The target is an AsnC family transcriptional regulator from Paracoccaceae, possibly just one of its domains.

Target sequence: MRPVFVQFRCIPGKTYEVADAIYDREIVSELYSTSGDYDLIAKIYIPEDRDVGHYLSENLFDIPGISRTLTTMTFKAF

Starting 73-residue minibinder: DFDDLLDAESRRQVRRFLRELAKFDPRLARRVRREIQAYLRAGRNLTLILAYPDYDEDDPGGGPRFEVRIIVH

Predicted starting complex, target first:
């Protein structure tokens, strides 16, 4: 199982609430505050048999206070 | 296609990456696949990155944008 990184832009004043809700979903291995165009970045493990977009939508994107996300898939081949 | 170049887990991850890329641009995904094979055959290490907006409260029917990067080490 390999992680995917998701950055979240939050509605102003909602970042703490969104971060708490993301953490409570228990699919995030690491969650950090960021600066710039996004407010949070999460490292998320997605089951190998699941579609990335559907899994994220089912588990994260219903959290109130998220205005935009950016999904980054990365893989290092030797 | 990657059988002699990567172990089984790495093959699954590259195929997953290419499958996601193909949702946006299947012709580009075929070209990127060929480039990955060529760099791996040349013994190069790679980092593959696909980034795209996934949720946007203000996206009423625009097609998804994306960025793909191959970093060769």
């Amino acid at each position: 199982m390999r992680p995917v990184f998701v950055q979240f832009r939050c509605i102003p004043g909602k970042t703490y609430e969104v971060a708490d809700a993301i953490y409570d979903r228990e699919i995030v291995s690491e969650l950090y505050s960021t600066s710039g165009d996004y407010d949070l970045i999460a490292k998320i493990y997605i089951p190998e048999d699941r579609d990335v977009g559907h899994y994220l939508s089912e588990n994260l994107f219903d959290i109130p206070g998220i205005s935009r996300t950016l999904t980054t898939m990365t893989f290092k081949a030797f | 296609d990657f059988d002699d170049l990567l172990d089984a887990e790495s093959r699954r991850q590259v195929r997953r990456f290419l499958r996601e890329l193909a949702k946006f641009d299947p012709r580009l995904a075929r070209r990127v696949r060929r480039e990955i094979q060529a760099y791996l055959r040349a013994g190069r290490n790679l980092t593959l990155i696909l980034a795209y907006p996934d949720y946007d409260e203000d996206d009423p029917g625009g097609g998804p944008r994306f960025e793909v990067r191959i970093i060769v080490h």

The site runs along the target's strand from S67 to A77, with R2, D51, V52, F61, I66 and F78 nearby. The binder pairs its first strand with this one and lays its first helix alongside. All structures and binding effects here are model predictions, and experiments might disagree.

## Mutant 1: E20->F

The binder's helix residue E20 rests on target V52 and M73, near the like charge of target D51. E20->F leaves it a much weaker predicted binder. No reliable pose emerges, so the cause is uncertain, though a rigid ring may not fit here.

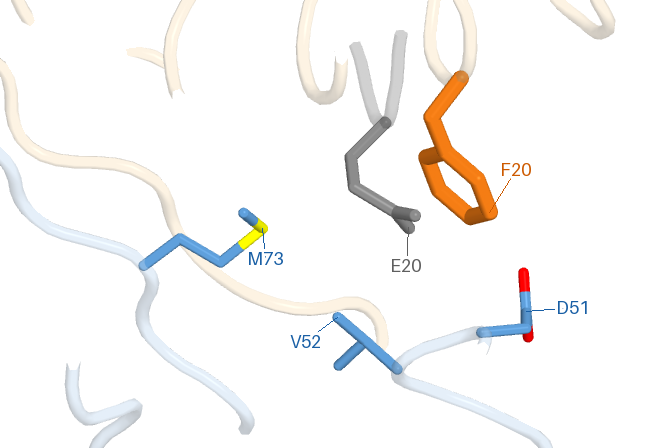
E20->F laid onto the earlier pose, with the old side chain gray, the new one orange and target D51, V52 and M73 blue. Here and below, any dashes link polar atoms that lie close in one sampled model; the text counts only contacts that most of the models share.

## Mutant 2: D54->G

On the binder's strand, D54 touches target F61, hydrogen-bonds to T71 and pairs with the T69 backbone. Our model estimates that D54->G greatly boosts binding. Glycine keeps the pairing and makes another hydrogen bond to target T69, although binder Y55 stops packing there. Removing a carboxylate from beside an aromatic ring probably helps the strands settle together. This becomes the current lead.

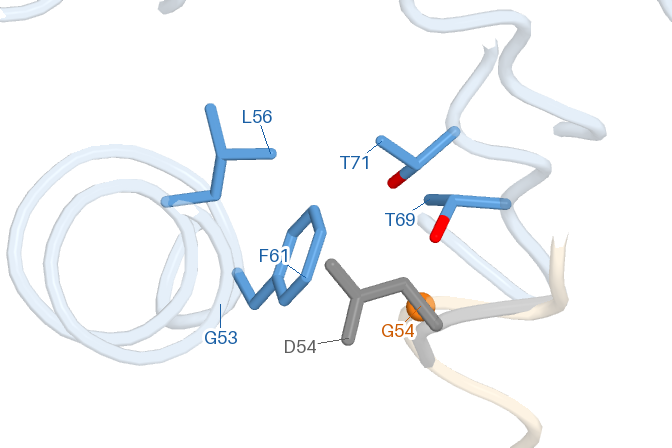
D54->G with target F61, T69 and T71.

## Mutant 3: Y52->I

Binder strand residue Y52 pairs with target T71 and packs against T71 and M73. The predicted binding verdict on Y52->I: worsened. Isoleucine keeps the backbone bond and the M73 contact but no longer packs on T71, and binder Q13 leaves target F75. The broad ring seems to cover this surface better.

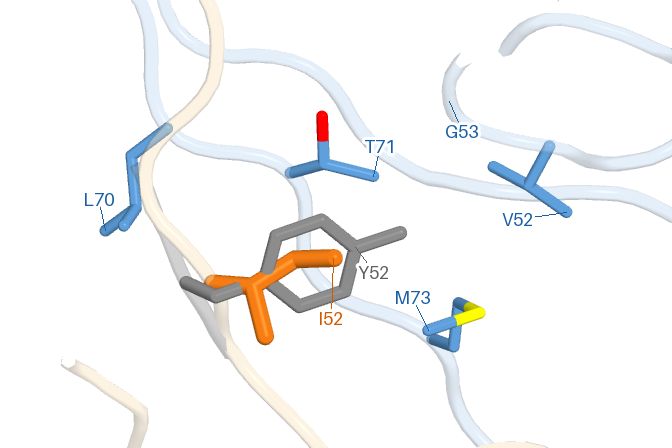
Y52->I with target T71 and M73.

## Mutant 4: N45->T, E57->P, V72->P

In the binder's loops, N45 touches target F78 and E57 pairs with target S67; V72, on its second strand, has no lasting target contact. This variant is thought to be less able to bind. T45 adds a contact with target K76, but P57 only grazes S67 and R68. Proline cannot donate a backbone hydrogen bond, which may explain the lost pairing, though no substitution is tested alone.

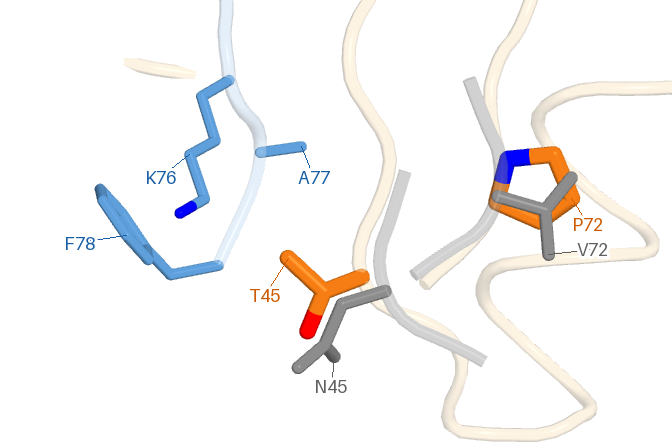
N45->T and V72->P with target K76, A77 and F78.

## Mutant 5: Y55->R

At the end of the binder's strand, Y55 lies against target F61, I66 and S67 and hydrogen-bonds to T69. In short, the prediction for Y55->R is far worse. Arginine keeps the T69 bonds, still packs on F61 and I66 and even bonds to their backbones, but loses S67. This largely hydrophobic patch probably prefers a ring to a flexible, charged chain.

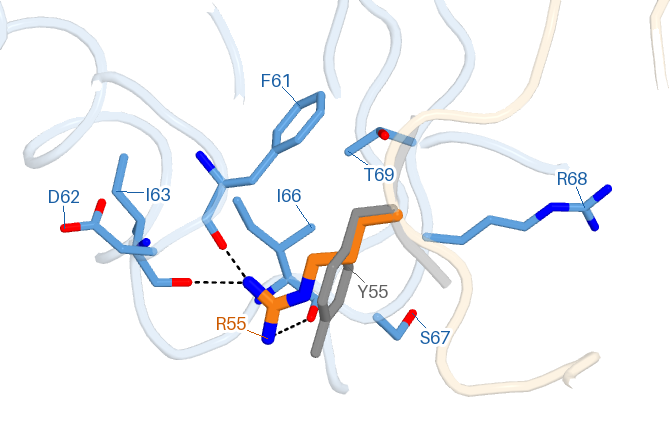
Y55->R with target F61, I66, S67 and T69.

## Mutant 6: S10->G

Binder helix residue S10 hydrogen-bonds to the backbone of target F78. S10->G leaves it a stronger predicted binder. Glycine merely brushes target K76, but binder Q13 gains a bond to the K76 backbone and binder V14 now packs on target A77. Losing the side chain may let the helix sit more snugly. This is now the current lead.

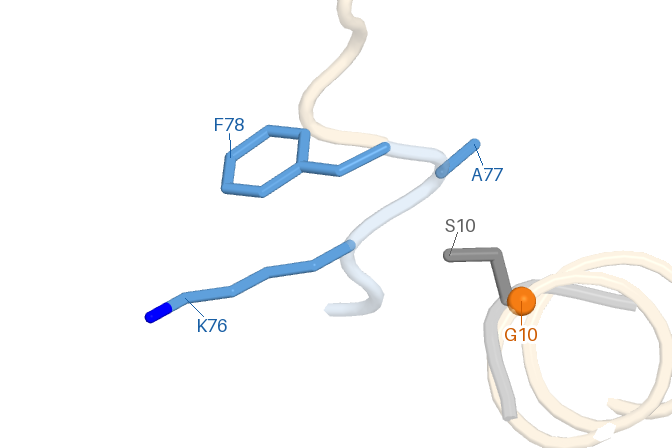
S10->G with target K76, A77 and F78.

## Mutant 7: Y52->M

Binder Y52 still pairs with target T71 and covers T71 and M73. Our model estimates that Y52->M diminishes binding. Like isoleucine, methionine keeps the pairing and M73 but gives up packing on T71, and a new salt bridge from binder E20 to target R2 does not compensate. Hydrophobicity alone appears insufficient here.

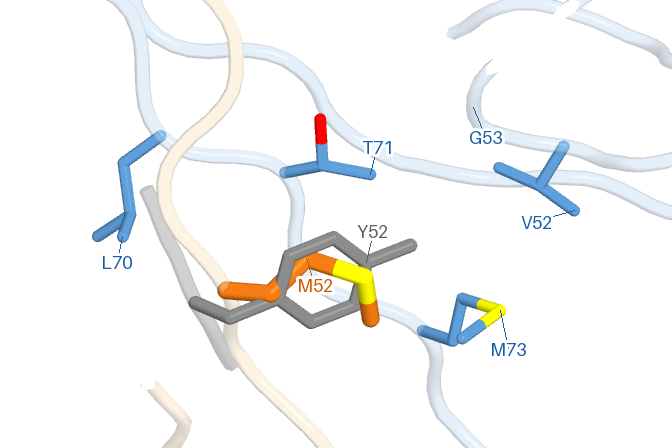
Y52->M with target T71 and M73.

## Mutant 8: Q13->E, R16->A, A51->R

On the binder's helix, Q13 touches target F75 and K76, while R16 touches F75 and forms a salt bridge with target E48 but crowds the like-charged R2. Binder strand residue A51 rests on target T72. The computed binding verdict: improved. E13 forms a salt bridge with target R2, A16 keeps only the F75 contact, and R51 packs on target L70 and hydrogen-bonds to T72. Replacing repulsion with attraction at R2 plausibly helps, but the credit cannot be divided. All three enter the current lead.

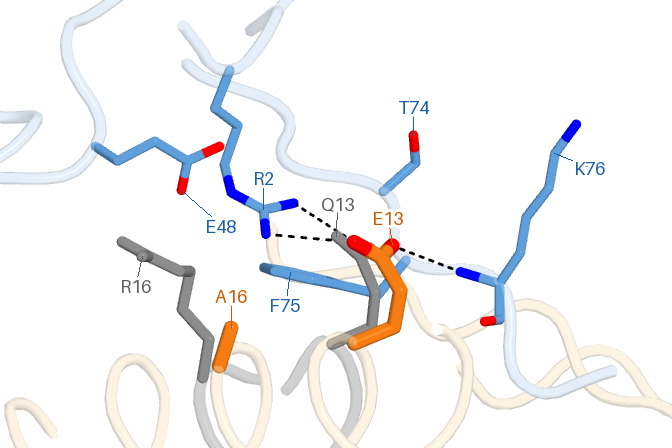
Q13->E and R16->A with target R2, E48, F75 and K76.

## Mutant 9: R51->T, Y52->N, G54->F

Along the binder's strand, R51 meets target L70 and T72, Y52 meets T71, and G54 pairs with T69. This variant is expected to be far less able to bind. T51 keeps both contacts, and N52 keeps only its backbone bond. F54 presses on target V52, G53, L56, F61 and T71 but loses the T69 pairing. Its bulk may pry the strands apart, though the missing tyrosine could also contribute.

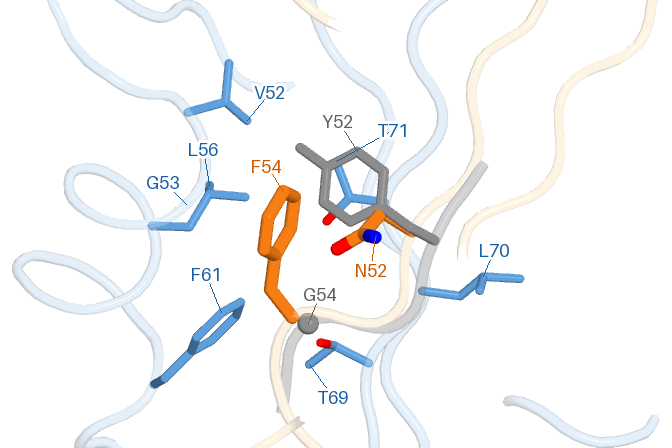
G54->F and Y52->N with target V52, G53, L56, F61, T69 and T71.

## Mutant 10: L50->D, P53->V, E57->Q

Binder L50 pairs with target M73, P53 skims T69 and L70, and loop residue E57 pairs with S67. In short, the prediction is far worse. The mutant has no dependable pose to interpret. A charge in the middle of the pairing strand is one suspect among the three changes.

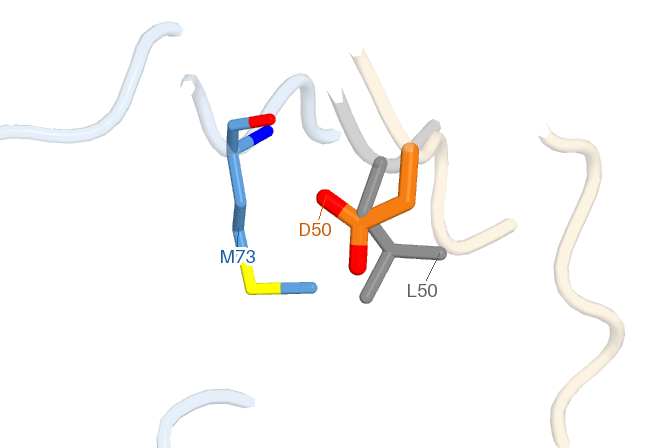
L50->D with target M73.

## Mutant 11: L6->F, V14->F, L50->K

Binder loop residue L6 touches target A77 and F78, helix residue V14 touches A77, and L50 pairs with M73. These substitutions leave it a much weaker predicted binder. The model cannot place it with confidence. A charge at position 50 is again suspect, but two new rings could also crowd the area around target A77.

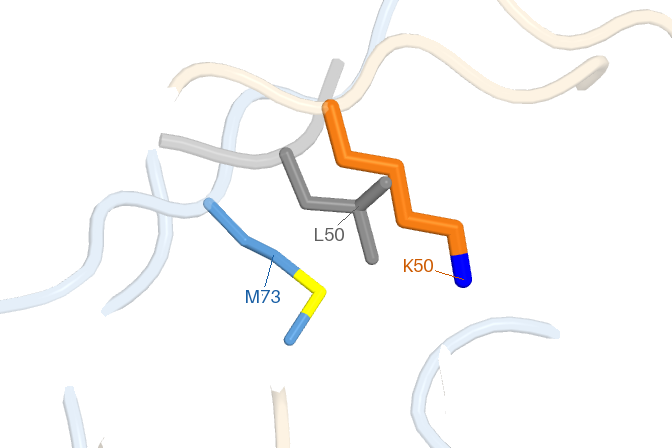
L50->K with target M73.

## Mutant 12: L48->T

Binder strand residue L48 both pairs with and packs on target F75. Our model estimates that L48->T diminishes binding. Threonine loses both interactions and touches target F78 instead, while binder L6 and V14 come away from target A77. Leucine's larger nonpolar side chain probably holds this end of the interface together.

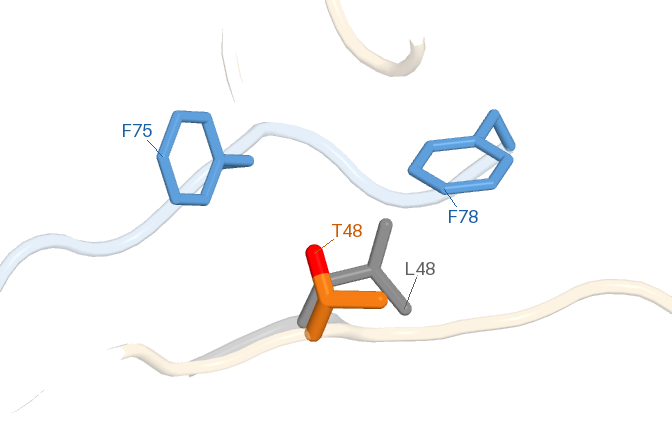
L48->T with target F75 and F78.

## Mutant 13: N45->T, G54->D, G61->D

Binder N45 touches target F78, G54 pairs with T69, and loop residue G61 makes no consistent target contact. The predicted binding verdict: worsened. T45 stays on F78 and D61 stays clear of the target. D54 returns to target F61, while binder R51 loses its bond to target T72. Given mutant 2, the restored aspartate is the likeliest cause.

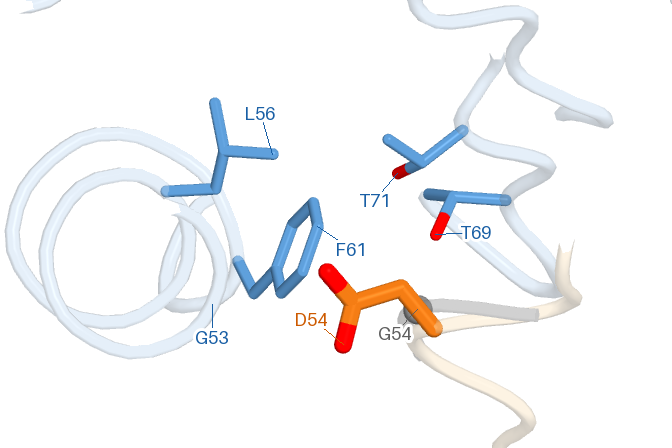
G54->D with target F61, T69 and T71.

## Mutant 14: D56->E

Binder loop residue D56 hardly reaches target S67 and R68. The D56->E variant is thought to be about as able to bind as the current lead, and is not kept. The longer side chain forms a salt bridge with target R68, but a probably exposed ion pair may add little in water.

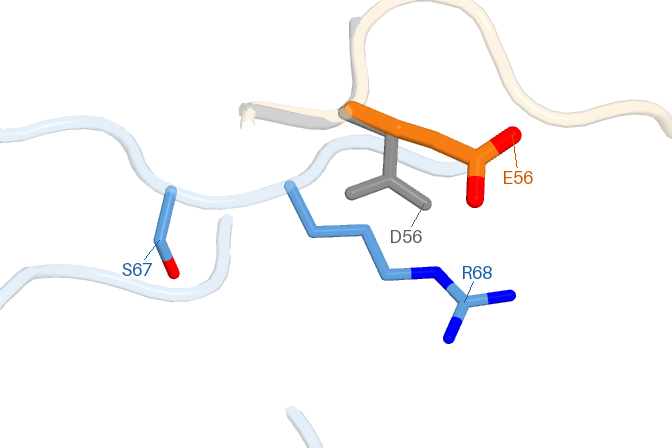
D56->E with target S67 and R68.

## Mutant 15: D58->Y

Binder loop residue D58 has no persistent contact with the target. In short, the prediction for D58->Y is far worse. Tyrosine finds no steady contact either, yet binder Y55 and E57 lose their pairing with target T69 and S67, and binder E13 leaves target F75. The effect seems indirect, perhaps through a change in loop shape.

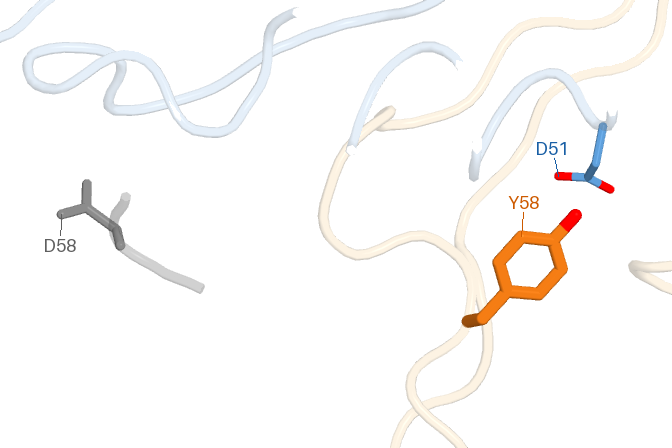
D58->Y near target D51, with the old binder laid onto the new pose.

## Mutant 16: E13->Y

Binder helix residue E13 forms a salt bridge with target R2, packs on F75 and K76, and bonds to the K76 backbone. E13->Y leaves it a weaker predicted binder. Tyrosine spreads over target R2, M73, T74 and F75 and bonds to the P3 and T74 backbones. However, the R2 bridge goes, binder L6 leaves target A77 and F78, and binder V14 shifts from A77 to F75. The ring may displace the helix.

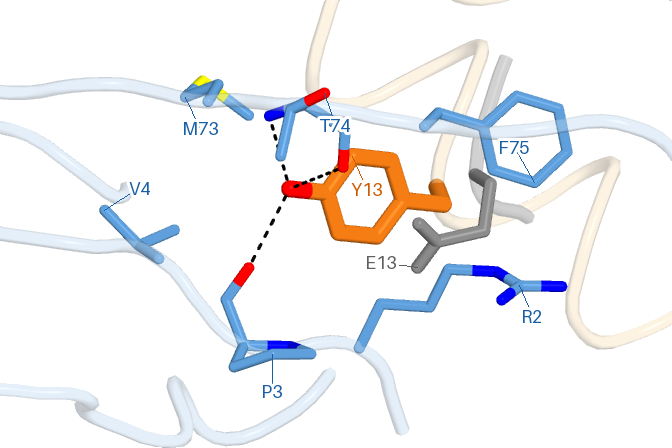
E13->Y with target R2, P3, M73, T74 and F75, the old binder laid onto the new pose.

## What the predictions favor

The best design is mutant 8, carrying S10->G, Q13->E, R16->A, A51->R and D54->G. It is predicted to bind far better than the start, with a confidently modelled interface.

Final sequence: DFDDLLDAEGRREVRAFLRELAKFDPRLARRVRREIQAYLRAGRNLTLILRYPGYDEDDPGGGPRFEVRIIVH

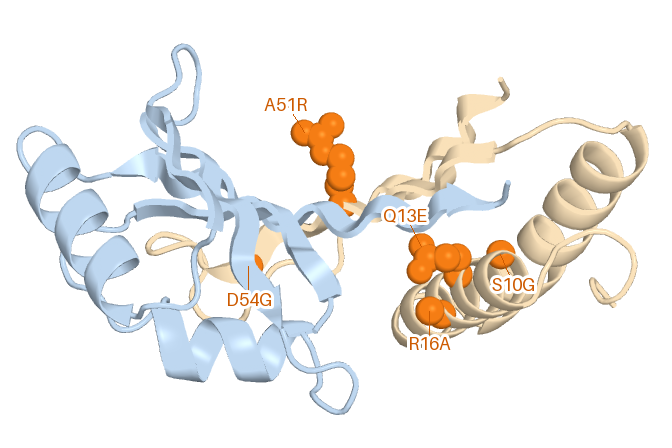
The final complex, with the target pale blue, the binder pale orange and side chains that differ from the start as orange spheres.

The predictions favor an unbroken strand pairing, with binder residues 46, 48, 50, 52, 54, 55 and 57 bonded along the target from A77 to S67. On the binder, they favor leucine at 48 against target F75, tyrosine at 52 over T71, glycine at 54, and tyrosine at 55 against F61 and I66. The helix does best with glycine at 10 and glutamate at 13 facing target R2, the latter gained together with alanine at 16 and, on the strand, arginine at 51.

They disfavor aromatic rings at binder positions 13, 20 and 58, and aspartate at 54. Bulk at 54, charge at 50 and proline at 57 also look risky, though each appears only alongside other substitutions. Extra contacts seem to count for little when they cost backbone pairing or existing packing.